# Side-chain edits in a minibinder for a protein phosphatase

The target is a protein-serine/threonine phosphatase from Pteriomorphia.

Target sequence: MNLEMFNQIASITDHLYLSSAAAVKPDRIRTVGITHIINCTLEIPNLNLPTIESIQIHVEDAPHARLCVYFDRCADKIHQVHKRGGRTLVHCVAGVSRSASLCIAYLMKYHRLNLSEAYYHVKKRRPVIRPNAGFWKQLVDFEQKLFGRNSVKMIQSGIGLIPDVYKDETRNMVWFPSSHSHSRRPRYTY

Starting binder sequence: SYEDIFVAAFLEGAKNMLGMPAEEDKKYLLALPEEEFERLIKKFEEEFDEMMEEVKEYFRKEGLEKAYEKIKREFKEEMKQLRKDHKKVHQ

Modelled complex:
């Protein structure tokens, strides 16, 4: 894992950014030109800056947590902020599950990407993302709602349901790191 | 504190990069036979150690040595707890 990538404020689009809570510092927020923050945690208080509108979404990083009730509202907010020339940062604790899922939902709704495309778009820009399986199920349902079909299927593995895109990312691991490439992102599928 | 937030964020990200199961899926890991379980835990430990070695100089340069050591300790304690829980499940 590259520490710079972990601490990055990732540019998902020219107006949407994704990070961990550790990257949310006043000097960095000002440098990027963030005007709005969506804080997807129960644990971390909002950054209190007079030039920043912050909202906090109280949701756990857990499969049972209903992140989906925020998909439309957060996507609409990101879109409205963009239309007014603003820039939105979405973060959670590690920037890998809750906030990543909200960014994916936005890309599906307003950039008309299917779920697979939206996931890989965000994954390319922040390689550390790994939404939990419950959030994946909620994203699959959201894709069905938006497009009437699905590009990602939940599949059974030795560790429960996972999205099929995780199978491709961890093929050489067999639960473990790739044996033939210098991969820094080991995954398992069962 | 900022240090505590950084440690929590780094650990969560690192465990996700390693492909470790979320808390609610931990039961599947614990259900594995001892040989497979231990092989997997050793793989997580090896990868975590590689990751920590790669970031060691960055933590030193940023004055985050205490956070670096705390991250290592908390990961080790979690692996120790998983081994304890696995033994209990298979008694």
């Amino acid at each position: 894992m590259n520490l710079e990538m972990f601490n990055q404020i990732a540019s998902i689009t020219d107006h949407l950014y994704l990070s961990s809570a550790a990257a949310v510092k006043p000097d960095r927020i000002r440098t990027v030109g963030i005007t709005h923050i969506i804080n997807c945690t129960l644990e971390i208080p909002n950054l209190n800056l007079p030039t920043i509108e912050s909202i906090q979404i109280h949701v756990e990083d857990a499969p049972h947590a209903r992140l989906c009730v925020y998909f439309d509202r957060c996507a609409d907010k990101i879109h409205q902020v963009h239309k007014r020339g603003g820039r939105t940062l979405v973060h959670c604790v590690a920037g890998v599950s809750r906030s990543a899922s909200l960014c994916i939902a936005y890309l599906m709704k307003y950039h008309r990407l299917n779920l697979s495309e939206a996931y890989y778009h965000v994954k390319k820009r922040r390689p550390v993302i790994r939404p939990n399986a419950g959030f994946w199920k909620q994203l699959v349902d959201f894709e069905q709602k938006l497009f009437g079909r699905n590009s990602v299927k939940m599949i059974q593995s030795g560790i429960g349901l996972i999205p099929d895109v995780y199978k491709d990312e961890t093929r050489n691991m067999v639960w473990f790191p790739s044996s033939h490439s210098h991969s820094r992102r080991p995954r398992y599928t069962y | 504190s900022y240090e505590d937030i950084f440690v929590a964020a780094f650990l969560e990200g690192a465990k996700n990069m390693l492909g470790m199961p979320a808390e609610e899926d931990k039961k599947y890991l614990l259900a594995l036979p001892e040989e497979e379980f231990e092989r997997l835990i050793k793989k997580f430990e090896e990868e975590f150690d590689e990751m920590m070695e790669e970031v060691k100089e960055y933590f030193r340069k940023e004055g985050l040595e205490k956070a670096y050591e705390k991250i290592k300790r908390e990961f080790k304690e979690e692996m120790k707890q998983l081994r304890k829980d696995h033994k209990k499940v298979h008694q």

Every structure and binding effect described here is inferred by computation, and none has been measured.

## Step 1: Tyr2 to Gln and Asn16 to Glu

In the starting binder, our first reference, Tyr2 touches and hydrogen-bonds to the target's Lys25 and Ala22, while Asn16 rests against target Arg130. What happens when they become Gln and Glu?

Predicted affinity falls, and the reference stays. The variant cannot be placed reliably on the target, so its contacts are unknown. Losing the tyrosine's ring and hydroxyl is a plausible cause, though either edit could be responsible.

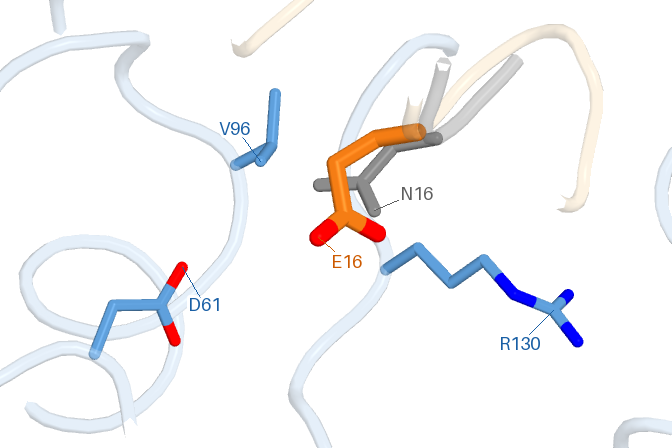
Asn16 to Glu, with the old side chain gray, the new one orange, and target Asp61, Val96 and Arg130 blue. In every panel, a dashed line is a polar contact in that particular model; the description keeps to bonds found in a majority of the models.

## Step 2: Met17 to Glu and Tyr58 to Gln

Binder Met17 lies against target Val128, and binder Tyr58 touches target Leu3 and hydrogen-bonds to target Asn7. How do the more polar Glu and Gln compare?

Predicted binding is essentially unchanged, and neither edit is kept. In a shifted pose, Glu17 meets target Met1 and forms a salt bridge with target Arg171, while Gln58 touches Leu3 and hydrogen-bonds to its backbone. The new polar contacts may offset those lost.

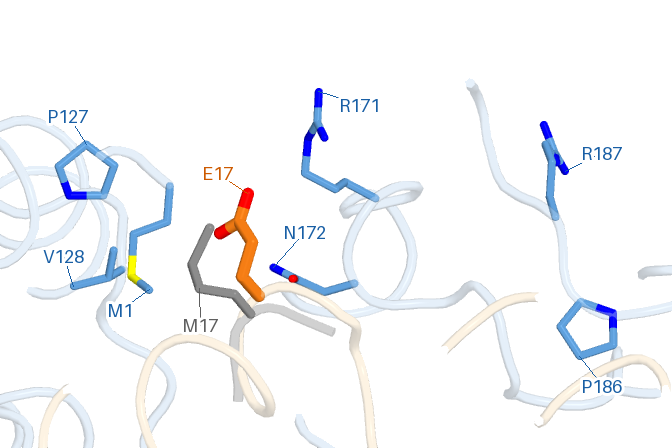
Met17 to Glu, with target Met1, Val128 and Arg171.

## Step 3: Leu29 to Val and Arg39 to Trp

The binder's Leu29 only grazes target Trp175, and its Arg39 has no consistent partner on the target. Does shrinking the first and making the second aromatic matter?

The pair is predicted to be harmless but brings no gain, so the reference stands. The pose shifts: Val29 loses touch with the target, Trp39 just brushes target Val174, and binder Glu12 meets target Val96. Both positions probably contribute little with these side chains.

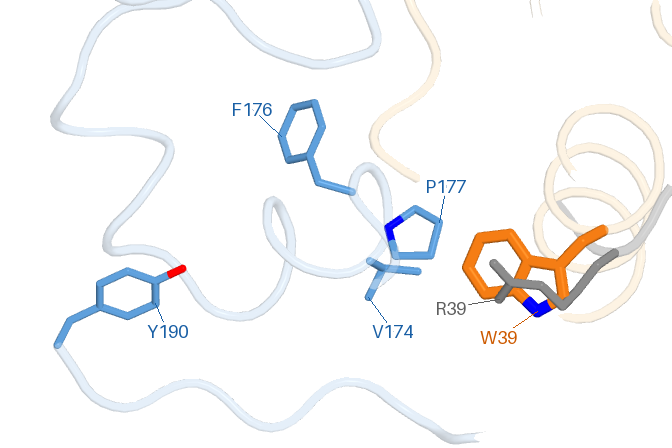
Arg39 to Trp, with target Val174, Phe176 and Pro177.

## Step 4: Asp25 to Glu and Phe44 to Ile

Binder Asp25 and Phe44 make only glancing contact with target Ile159 and Trp175, respectively. What follows from a longer acid and a smaller hydrophobic residue?

Predicted affinity rises, and this variant becomes the reference. Glu25 forms a salt bridge with target Arg130 and settles against Ile159, while Ile44 meets target Val174. Glutamate's extra methylene probably brings its charge within reach of the arginine, although the two edits cannot be credited separately.

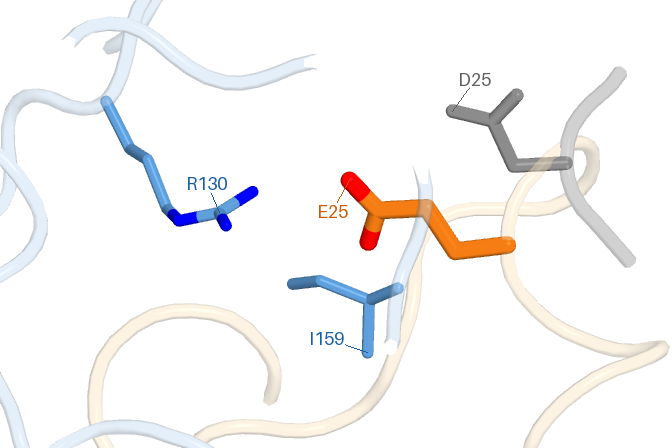
Asp25 to Glu, with target Arg130 and Ile159.

## Step 5: Leu29 to Phe and Phe59 to Pro

Binder Leu29 now has no regular target contact, whereas binder Phe59 leans on target Leu3. What comes of adding a ring at 29 and trading the ring at 59 for proline?

The variant is predicted to bind better, and both edits carry forward. Phe29 lies against target Trp175. Binder Met17 gains target Met5, and target Arg171 engages the binder's Glu25 and Met20 backbone. Pro59 gives up Leu3, and binder Phe6 leaves target Ala22. The gains may outweigh these losses, but proline, which tends to disrupt helices, could have its own effect.

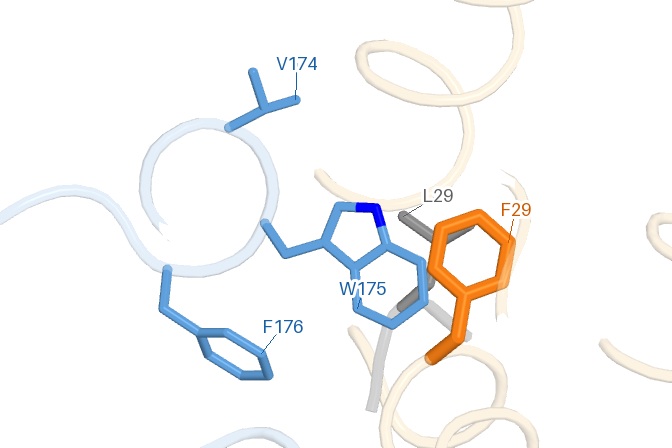
Leu29 to Phe, with target Val174, Trp175 and Phe176.

## Step 6: Ile5 to Trp and Pro21 to Leu

Ile5, in the binder's first helix, sits against target Ala21 and Ile44, and Pro21, in the following loop, against target Trp175. How do larger side chains fare here?

Predicted binding is sharply reduced, and both edits are dropped. No dependable pose emerges. Tryptophan may be too bulky for the isoleucine's place, or leucine may loosen a loop that proline stiffens.

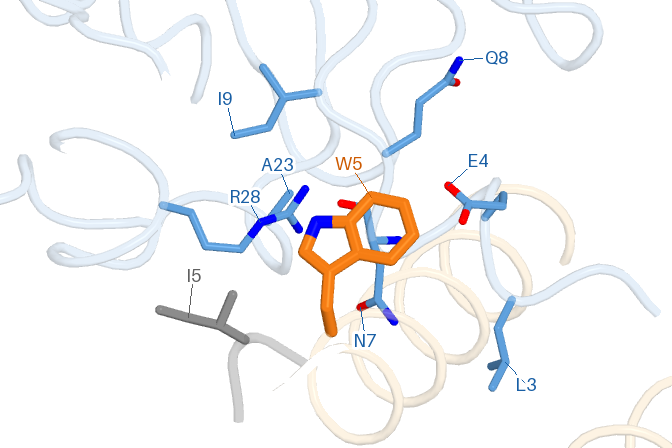
Ile5 to Trp, laid onto the reference pose, with target Asn7, Gln8, Ala23 and Arg28.

## Step 7: Tyr2 to Leu and Glu25 to Trp

Binder Tyr2 touches target Ala22 and Lys25 and hydrogen-bonds to the Ala22 backbone. Binder Glu25 pairs with the target's Arg130 and Arg171 and touches its Ile159 and Trp175. What do hydrophobic replacements do?

Predicted affinity falls steeply, so the reference is retained. The pose moves, Leu2 disengages, and Trp25 keeps only Ile159. The binder also loses its Met20 backbone bond to target Arg171 and its Leu40 contact with target Val174. The likely problem is that neither replacement reproduces the original polar interactions.

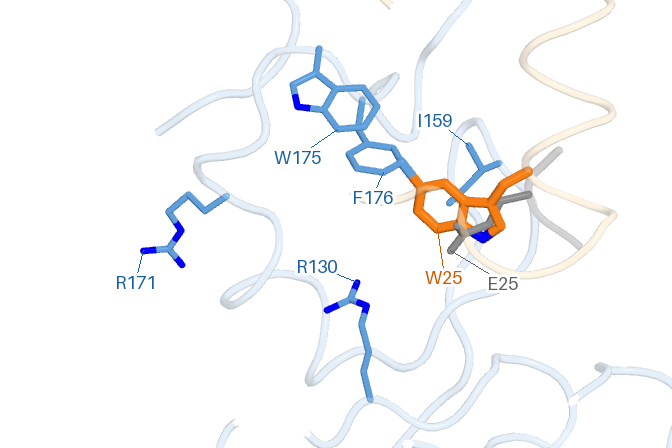
Glu25 to Trp, with target Arg130, Ile159, Arg171 and Trp175.

## Step 8: Phe10 to Ile and Glu12 to Asp

Binder Phe10 rests on target Phe6, and binder Glu12 on target Val93 and Ala94, close to the like charge of target Asp61. What is the effect of making both smaller?

This pair is predicted to be harmful and is set aside. Ile10 still meets target Phe6, but Asp12 hardly reaches its neighbours, and the binder's Met20 backbone loses its bond to target Arg171. Looser packing at either position could account for the decline.

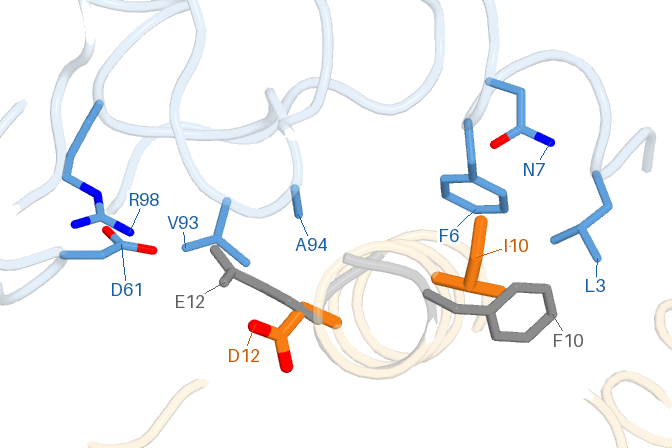
Phe10 to Ile and Glu12 to Asp, with target Phe6, Asp61, Val93 and Ala94.

## Step 9: Met17 to Leu and Phe29 to Leu

Binder Met17 contacts target Met1, Met5 and Val128, and binder Phe29 contacts target Trp175. What if both become leucine?

Predicted affinity stays about level, and the reference remains. Leu29 loses Trp175, while Leu17 touches target Phe6 and Val128. As the pose shifts, the binder gives up its polar links to target Arg171 and its Tyr2 hydrogen bond, but its Ile5 and Phe6 both gain target Ala22. New packing along the first helix may compensate, which suggests Phe29 is not indispensable.

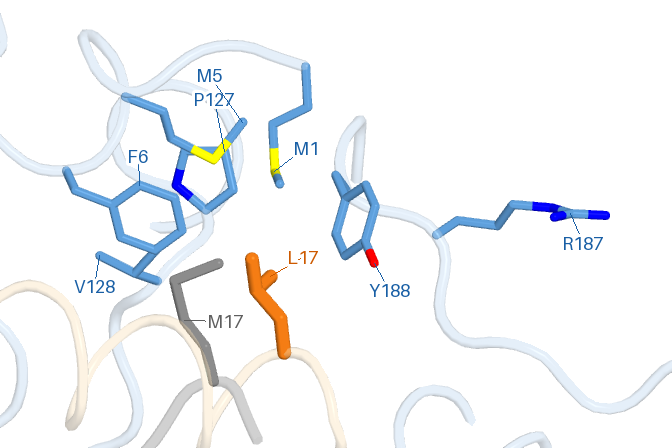
Met17 to Leu, with target Met1, Met5, Phe6 and Val128.

## Step 10: Tyr28 to Leu and Tyr58 to Thr

Binder Tyr28 lies across target Gly158, Ile159 and Gly160, while binder Tyr58 touches target Leu3 and hydrogen-bonds to target Asn7. How does the design respond to replacing both rings?

It is predicted to bind far worse, and neither edit survives. Leu28 no longer reaches Gly160, Thr58 makes no lasting contact, and the binder's Gly19 backbone loses a hydrogen bond to target Trp175. A flat ring probably suits the glycine-rich loop, and threonine may be too short at 58, where the longer Gln stays in contact in step 2.

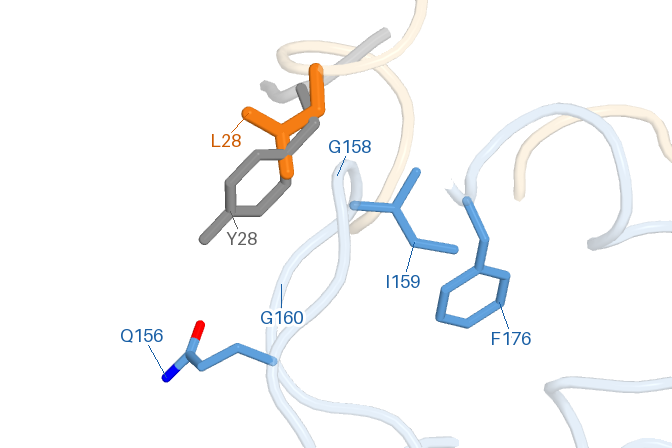
Tyr28 to Leu, with target Gly158, Ile159 and Gly160.

## Step 11: Phe10 to Ile and Glu54 to Ala

Binder Phe10 meets target Phe6, and binder Glu54 hydrogen-bonds to the backbone of target Met1. What happens when Ile10 comes together with Ala54?

Predicted binding is greatly reduced, leaving the reference in place. The pose is too uncertain to read. Alanine's side chain cannot hydrogen-bond, which may matter, but Ile10 is also suspect because it is shared with step 8.

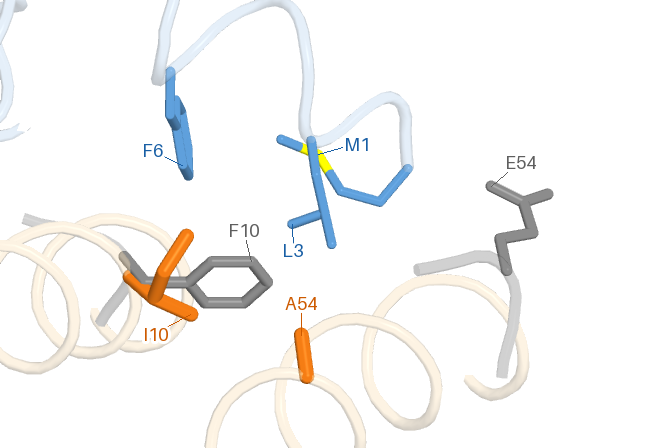
Phe10 to Ile and Glu54 to Ala, with target Met1, Leu3 and Phe6.

## Step 12: Ala9 to Phe

Binder Ala9 sits against target Val93. What does adding a phenyl ring to this small side chain do?

The edit is predicted to be very harmful and is discarded. The model finds no convincing placement for the binder. Alanine probably fills a tight space, where a ring would force the two surfaces apart.

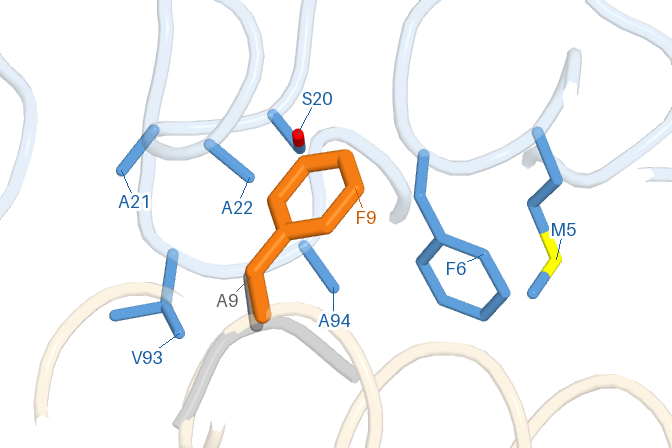
Ala9 to Phe, laid onto the reference pose, with target Phe6, Ala21, Val93 and Ala94.

## Step 13: Gly13 to Gln

One helical turn along, binder Gly13 only skims target Met5, Phe6 and Ala94. What does a long polar side chain do here?

Predicted binding is improved, and Gln13 joins the reference. It lies against target Phe6 and Ala94 and hydrogen-bonds to the target's Phe6 backbone and Arg126. It seems to fill space that glycine leaves empty, and it may also steady the helix.

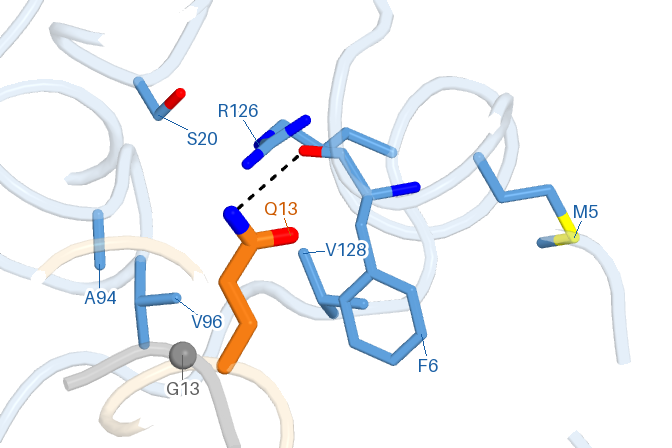
Gly13 to Gln, with target Phe6, Ala94 and Arg126.

## Step 14: Asn16 to Val and Ile44 to Phe

Binder Asn16 touches target Arg130 and hydrogen-bonds to the backbone of target Val128, while binder Ile44 now lacks a consistent target contact. How does the design fare with Val at 16 and Phe back at 44?

Together the edits are predicted to be helpful, and both are kept. Val16 stays against Arg130 without the hydrogen bond, Phe44 lightly brushes target Trp175, and binder Glu24 gains target Asn132. These contacts do not clearly explain the gain. Opposite swaps at 44 accompany improvements here and in step 4, so neither residue is established as preferable.

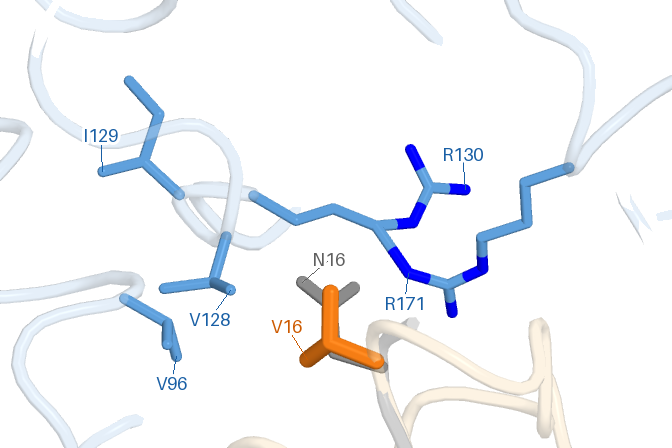
Asn16 to Val, with target Val96, Val128 and Arg130.

## Step 15: Gln13 to Ile

Binder Gln13 touches target Phe6 and Ala94 and hydrogen-bonds to the target's Phe6 backbone and Arg126. What changes with a nonpolar side chain?

Predicted binding is about the same, so the reference keeps Gln13. Ile13 loses the hydrogen bonds but touches target Phe6, Ala94 and Val128, and binder Met17 gains target Met5. Filling this space appears to matter more than polarity.

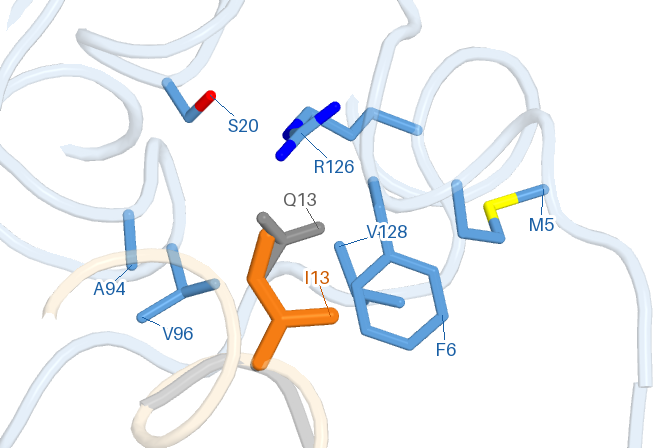
Gln13 to Ile, with target Phe6, Ala94, Arg126 and Val128.

## What the predictions favor

The best design is the variant from step 14, which has a confidently modelled interface and is predicted to bind far better than the start. It differs by Gly13 to Gln, Asn16 to Val, Asp25 to Glu, Leu29 to Phe and Phe59 to Pro.

Final binder sequence: SYEDIFVAAFLEQAKVMLGMPAEEEKKYFLALPEEEFERLIKKFEEEFDEMMEEVKEYPRKEGLEKAYEKIKREFKEEMKQLRKDHKKVHQ

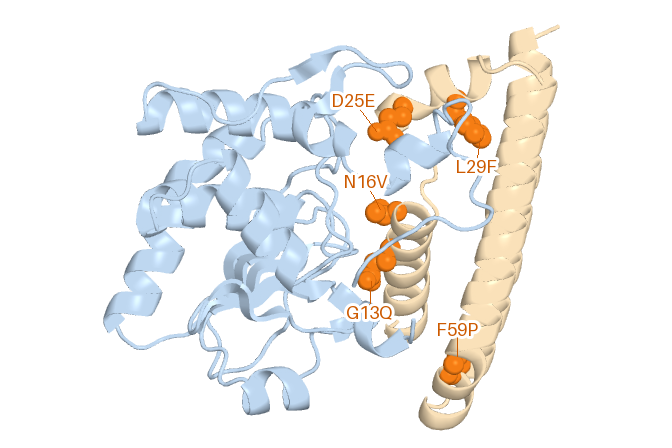
The final complex, with the target pale blue, the binder pale orange, and side chains that differ from the start as orange spheres.

The clearest lessons come from single edits in the binder's first helix. The predictions favor a small residue at 9 and a space-filling one, Gln or Ile, at 13, against target Phe6 and Ala94.

Paired edits give less certain guidance. They favor binder Tyr2 beside target Ala22 and Lys25, binder Ile5 against target Ala21 and Ile44, and binder Phe10 on target Phe6. Further along, they favor Val at 16 and a long acid at 25, both beside target Arg130, and a flat ring at 28 over target Gly158 to Gly160. Binder Pro21 and Phe29 meet target Trp175, and position 58 seems to need enough length to reach target Leu3. Binder positions 17, 29, 39 and 44 look more tolerant.

The predictions argue against bulky rings at 9 and probably 5, against removing the polar groups at 2, 25 and 54, and against trimming the aromatic side chains at 10 and 28.